Scientist: A phenylalanine flanked by two acidic residues marks a loop in this site on GrpE, from Candidatus Berkelbacteria. The binder is an antibody Fv.

The target is: MKKIVKKKVKKSSKIAELTNLVKIKQAELINLQNRFEAQKKSLFLYANENLILDILPILDNFKRSTEHLPKELENDNWAKGINLIEKQLEEMLKNNGLERIIVEIGNEFDPNLHDAIEGEGEKINEIVLDGYKLNSKVIRPAKVKVN

The starting design is: VH: EVQLQESGPSLVKPSQTLSLTCSVTGDSITRGSWSWIRKFPGNKLEYMGYIDSSGKTFYHPSLKSRISITRDTSKNQHYLQLSSVTTEDTATYYCANQQYDYWGEGTLVTVSA VL: DIVLTQSPATLSVTPGDSVSLSCRASQSVKNKLHWYQQKSHESPRLLIKYADELESGIPSRFSGSGSGTDFTLSINSVETEDFGMYFCQQWRKRRLTFGGGTKLEIK

Predicted complex (target, then binder):
Amino acid sequence: MKKIVKKKVKKSSKIAELTNLVKIKQAELINLQNRFEAQKKSLFLYANENLILDILPILDNFKRSTEHLPKELENDNWAKGINLIEKQLEEMLKNNGLERIIVEIGNEFDPNLHDAIEGEGEKINEIVLDGYKLNSKVIRPAKVKVN
Amino acid sequence: EVQLQESGPSLVKPSQTLSLTCSVTGDSITRGSWSWIRKFPGNKLEYMGYIDSSGKTFYHPSLKSRISITRDTSKNQHYLQLSSVTTEDTATYYCANQQYDYWGEGTLVTVSA
Amino acid sequence: DIVLTQSPATLSVTPGDSVSLSCRASQSVKNKLHWYQQKSHESPRLLIKYADELESGIPSRFSGSGSGTDFTLSINSVETEDFGMYFCQQWRKRRLTFGGGTKLEIK
């Protein structure tokens, strides 16, 4: 009787210990699965980040060219074609999650979105280079001048 | 998947210069601004300053006479120097990116004789 | 200098409770305020941007509200993983400051 009770209690205590260990490991597995799903989502959202960053200087050059278009070429079919190519590139990038950071003269400087290359004031007085977000992540801040 | 890691001495004597390195992987330090923040005993956070993509710096006015933030773009590192330290500079020092969505692990620096 | 005053300093709750943490600015910061969580032995983690925008990857039980001088971080049904320090940060006038923090702890 005494040995049987002692053996049963030891066996029951070990079952409780192993049951608790299983619960701990299940929680750890759930946490690992959640981390893996988060990593997978981030990979899908940002896999093209470096390629998009390499394309942005080309887009910048298109914008600079169209901003400096001579008046005598405003209705030129070649110049209109270049504008259409720029807009197609922007639309393709937008469809892949790229968003331009909207900046207007007189807006307040936002250190999360902007990089002030000149001035120490609080208001934007010039946009030097457009900034961009990829799926809500800032991948390039806008370069601005402040008062 | 930007990663930041602070490194440097954990013990500094009063009146000396505290020097820390922030090593960045997964992004170029020339694409944005990088900040230094410290947490004092008692859980008070203090913004110290930043270095922008062009290498220009901005410092909190209370630290301006003692702080220097520099960088080495070839190593993708930026550095904090804080001169004339006292025991009041004992803190955990963090580096962070411009959007503050990536922080380093932090390094405790104790200033003690 | 914009001072951020967080209250309460410590908040003791049971998991499952819903809580609100306050951040009051000494002058208007409009919506230029972020919220952070810092657990023991971890780095600060961005929770809320621009007073009310939930950061990607942050559980929907977190929410932010307020503008100007009065801001609130709400946690609907606190989980055991939520205990730790919470900080607000403002950046309205290029002089970034942090609040003193609220410690969320188990009752």

Colleague: The structures and outcomes we discuss are model predictions, plausible but unverified by experiment. Numbering is sequential along each chain. HC and LC mark the antibody's heavy and light chains, and unprefixed residues are the target's. Each variant is built on and compared with the template, the best design so far.

Scientist: What do HC G32F and HC S54E do?

Colleague: HC Gly32 only grazes Pro141, and HC Ser54 has no lasting contact. The pair is predicted to improve binding and enters the template. HC Phe32 lies against Val138, Ile139 and Pro141, while HC Glu54 forms a salt bridge with Lys143. Neighbouring HC Arg31 also gains bonds to Glu49 and the Ile139 backbone. Both hydrophobic burial and charge pairing may contribute.

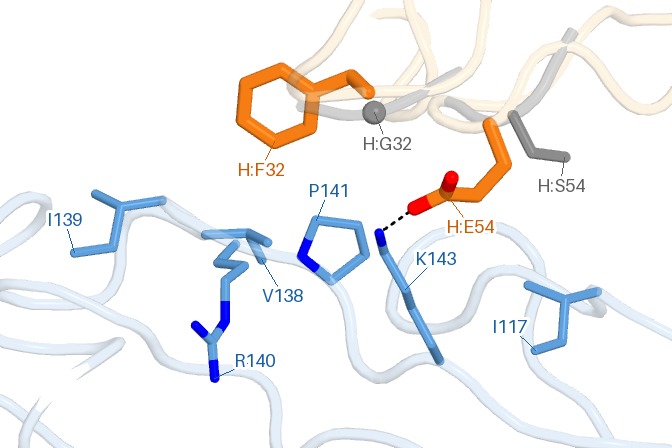
HC G32F and HC S54E beside Val138, Ile139, Pro141 and Lys143, with old side chains gray, new ones orange and target residues blue. The close-ups each come from a single predicted structure, whose polar contacts are dashed; the description keeps to bonds found in a majority of the models.

Scientist: And HC F58L?

Colleague: HC Phe58 has no consistent partner on the target. Predicted affinity is about the same, so the template stays. The leucine rests against Glu120, but a nonpolar contact with a charged residue probably offers little.

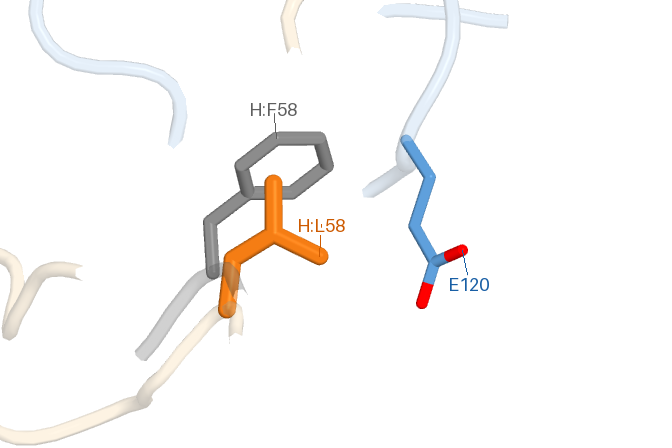
HC F58L beside Glu120.

Scientist: What about LC K93G?

Colleague: LC Lys93 leans on Glu122. Replacing it leaves predicted binding essentially unchanged, and the template keeps the lysine. Glycine hardly reaches Glu122, which suggests that contact is dispensable.

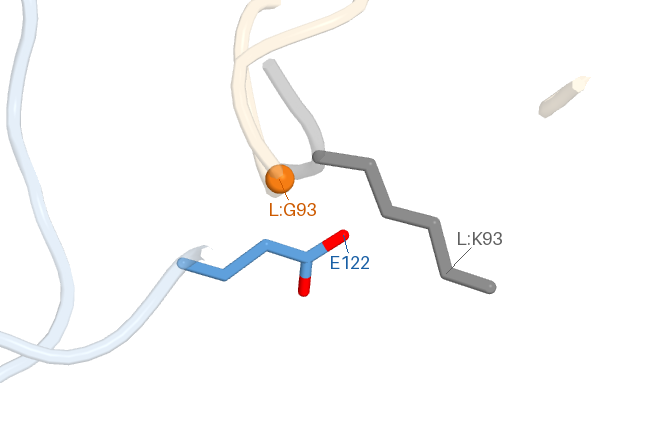
LC K93G near Glu122.

Scientist: How does HC S53Q fare with HC Q99V?

Colleague: HC Ser53 hydrogen-bonds to Asp115, while HC Gln99 bonds to the Asn112 backbone and touches Val138. Predicted affinity decreases sharply, and neither replacement is kept. The antibody cannot be placed reliably, so there are no new contacts to interpret. Glutamine may be too long beside Asp115, and valine's side chain cannot hydrogen-bond.

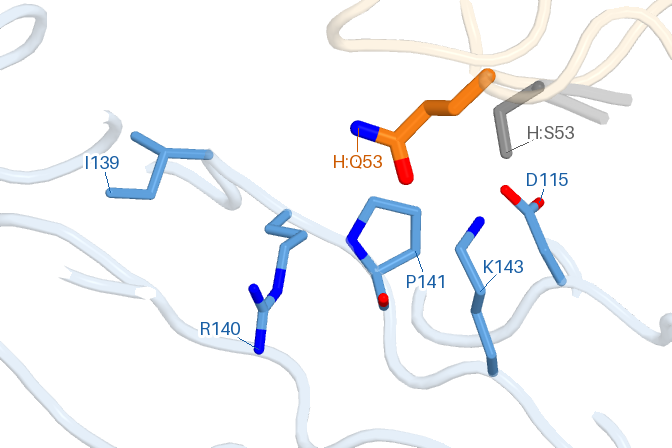
HC S53Q with Asp115, Arg140 and Lys143.

Scientist: Suppose we take HC R31N and LC R92L?

Colleague: HC Arg31 pairs with Glu49, lies on Leu53 and bonds to the Ile139 backbone. LC Arg92 pairs with Glu108. This variant is a poorer predicted binder and is set aside. HC Asn31 merely brushes Pro141, as LC Leu92 does Glu122. Losing the arginines' salt bridges probably outweighs a new one between LC Lys93 and Glu122.

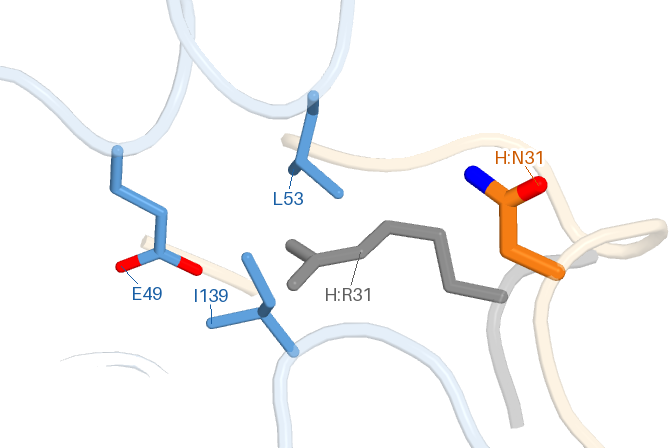
HC R31N near Glu49, Leu53 and Ile139.

Scientist: What happens with HC F58I and HC Q99K?

Colleague: HC Phe58 still lacks a partner, whereas HC Gln99 holds the Asn112 backbone and Val138. The replacements are predicted to impair binding severely, so the template stands. Again no dependable binding arrangement emerges. Both such variants lose HC Gln99, making it a suspect, though neither changes it alone.

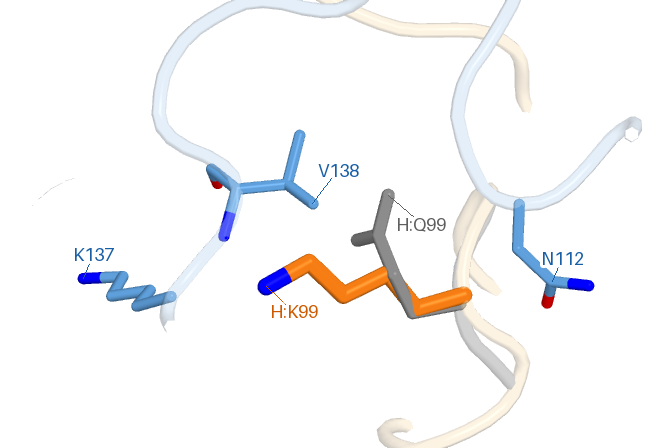
HC Q99K, overlaid on the template's pose, with Asn112, Lys137 and Val138.

Scientist: And LC K32R with LC W91N?

Colleague: LC Lys32 just skims Glu108, and LC Trp91 bonds to Asp110 and covers Pro111. Predicted affinity increases, and this variant becomes the template. LC Arg32 forms a salt bridge with Asp110 and bonds to the Phe109 backbone. LC Asn91 keeps the tryptophan's partners and adds a bond to Asn112, which LC His34 releases. Together they seem to match this acidic loop's polar groups more fully.

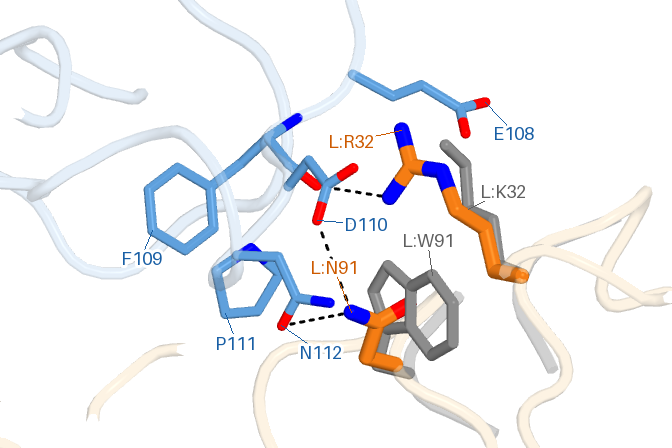
LC K32R and LC W91N along the loop from Glu108 to Asn112.

Scientist: What do HC D52N and HC K56I change?

Colleague: HC Asp52 sits loosely by Asp115, Ala116 and Ile117. HC Lys56 touches Ile117 and bonds to its backbone. The result is a better predicted binder, so both replacements carry forward. HC Asn52 bonds to the Ala116 backbone, and HC Ile56 nestles against Ile117. Relieving repulsion near Asp115 may help, as may giving Ile117 a hydrophobic neighbour.

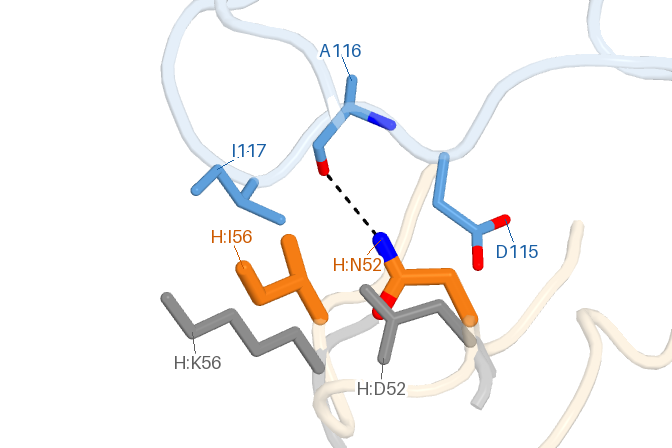
HC D52N and HC K56I beside Asp115, Ala116 and Ile117.

Scientist: How about HC N52F and LC N91S?

Colleague: HC Asn52 bonds to the Ala116 backbone, and LC Asn91 bonds to Asp110 and Asn112 while touching Pro111. Predicted affinity decreases, so both asparagines stay. HC Phe52 presses on Asp115, and LC Ser91 retains only the Pro111 contact. The missing hydrogen bonds are the likely cost.

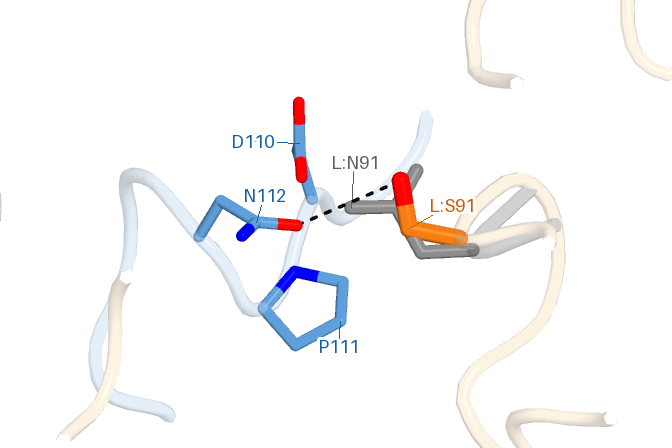
LC N91S with Asp110, Pro111 and Asn112.

Scientist: And HC Y50F with HC E54W?

Colleague: HC Tyr50 grazes Phe109, while HC Glu54 pairs with Lys143. This combination is predicted to impair binding and is dropped. HC Phe50 makes no lasting contact, and HC Trp54 lies across Ile117 and Lys143. That packing apparently cannot make up for the salt bridge, though either replacement could contribute.

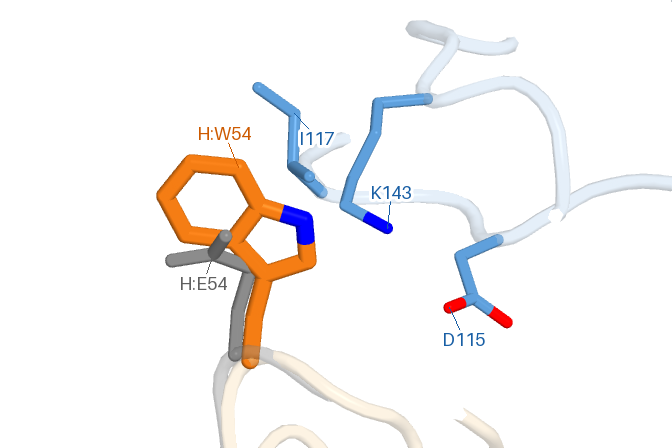
HC E54W near Asp115, Ile117 and Lys143.

Scientist: What comes of LC R32L and LC L96D?

Colleague: LC Arg32 pairs with Asp110 and bonds to the Glu108 and Phe109 backbones. LC Leu96 lightly touches Pro111. The variant is a far poorer predicted binder, leaving the template in place. LC Leu32 scarcely meets Asp110, LC Asp96 finds no steady partner, and some HC packing on Val138 and Ile117 disappears. Removing a positive charge while adding a negative one probably suits this acidic site badly.

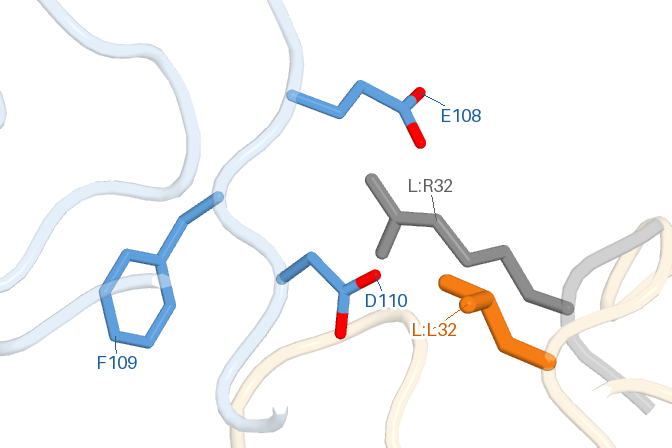
LC R32L beside Glu108, Phe109 and Asp110.

Scientist: What does HC F32G do by itself?

Colleague: HC Phe32 covers Val138, Ile139 and Pro141. With glycine restored, predicted affinity decreases, so phenylalanine stays. Glycine only brushes Pro141, and HC Gln98 and HC Gln99 lose contacts too. This isolates the ring's contribution, which likely comes from covering the hydrophobic patch and supporting nearby residues.

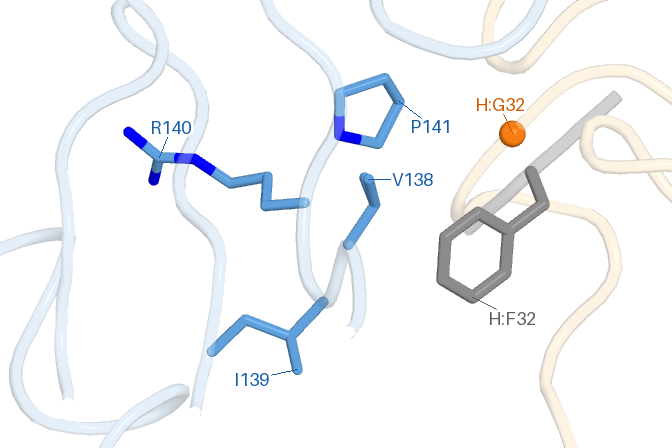
HC F32G with Val138, Ile139, Arg140 and Pro141.

Scientist: And HC Y50R?

Colleague: HC Tyr50 has only its faint contact with Phe109. Arginine is predicted to improve binding and joins the template. It bonds to the Pro111 backbone, while HC Asn52 and HC Ser53 gain contacts with Asp115. A long, flexible donor probably reaches a carbonyl that tyrosine misses and phenylalanine cannot bond to.

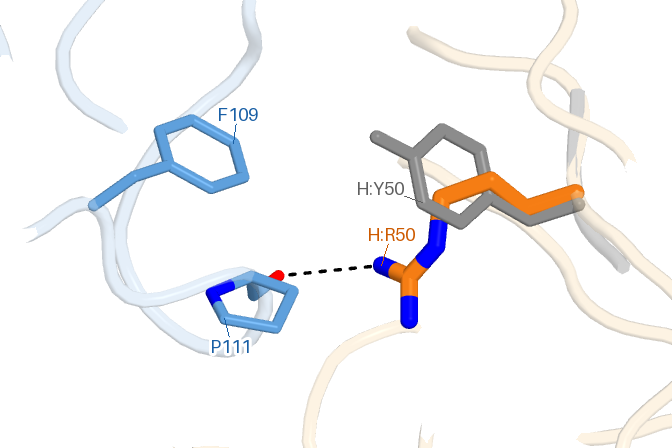
HC Y50R near Phe109 and Pro111.

Scientist: What about HC Y100L and LC Y50W?

Colleague: HC Tyr100 skims Asn112, while LC Tyr50 rests on Asp110 and hydrogen-bonds to it. This is a poorer predicted binder, so both tyrosines remain. HC Leu100 has no stable contact, LC Trp50 hardly meets Asp110, and LC Arg32 loses its salt bridge. The larger ring may disturb the arrangement around Asp110.

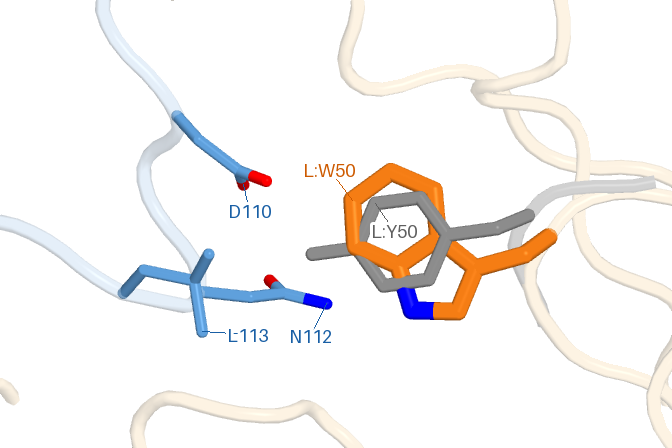
LC Y50W beside Asp110, Asn112 and Leu113.

Scientist: How do LC R32N and LC K93R fare?

Colleague: LC Arg32 holds Asp110 and the Glu108 and Phe109 backbones, while LC Lys93 touches Glu122. Predicted affinity decreases, and the template is unchanged. LC Asn32 manages only a hydrogen bond to Asp110. LC Arg93 still touches Glu122 and pairs with Glu108, but LC Lys30 loses its own bridge there. That exchange probably leaves the loss of LC Arg32 uncompensated.

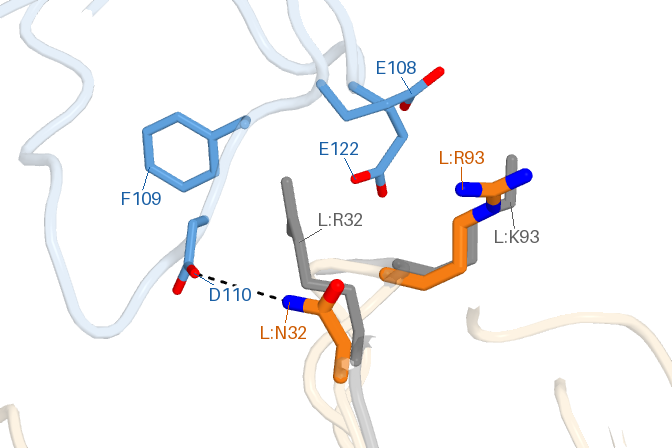
LC R32N and LC K93R with Glu108, Phe109, Asp110 and Glu122.

Scientist: Which design comes out best overall?

Colleague: The one carrying HC G32F, Y50R, D52N, S54E and K56I, with LC K32R and W91N. It is a far better predicted binder than the start, with a confidently modelled interface.

Its sequence is: VH: EVQLQESGPSLVKPSQTLSLTCSVTGDSITRFSWSWIRKFPGNKLEYMGRINSEGITFYHPSLKSRISITRDTSKNQHYLQLSSVTTEDTATYYCANQQYDYWGEGTLVTVSA VL: DIVLTQSPATLSVTPGDSVSLSCRASQSVKNRLHWYQQKSHESPRLLIKYADELESGIPSRFSGSGSGTDFTLSINSVETEDFGMYFCQQNRKRRLTFGGGTKLEIK

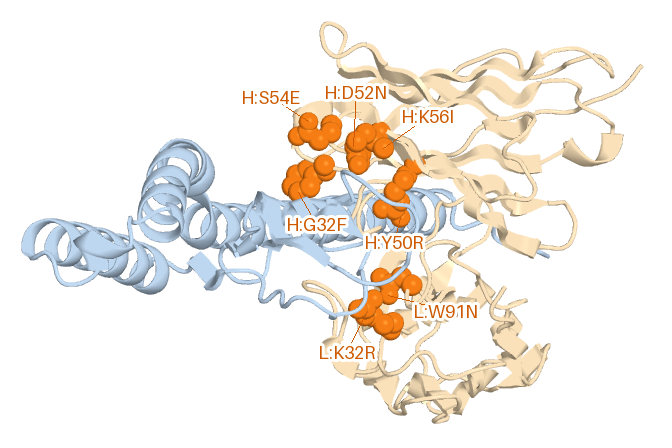
The final complex, with the target pale blue, the antibody pale orange and side chains that differ from the start as orange spheres.

Scientist: So what does this target want from a binder?

Colleague: The predictions favor positive charges and hydrogen-bond donors along the loop from Glu108 to Asn112. LC Arg32, LC Tyr50 and LC Asn91 surround Asp110, LC Arg92 meets Glu108, and HC Arg50 and HC Gln99 reach the backbone. Around Asp115 they favor small, neutral polar side chains, such as HC Asn52 and HC Ser53. Hydrophobic cover suits the Val138, Ile139 and Pro141 patch, through HC Phe32, and perhaps Ile117, through HC Ile56. HC Arg31 and HC Glu54 supply opposite charges for Glu49 and Lys143.

Of the retained replacements, only HC Phe32 and HC Arg50 have individual support; the others are judged in pairs. The predictions argue against replacing HC Gln99, stripping positive charge from beside the acidic loop, or trading hydrogen bonds and salt bridges for bulk.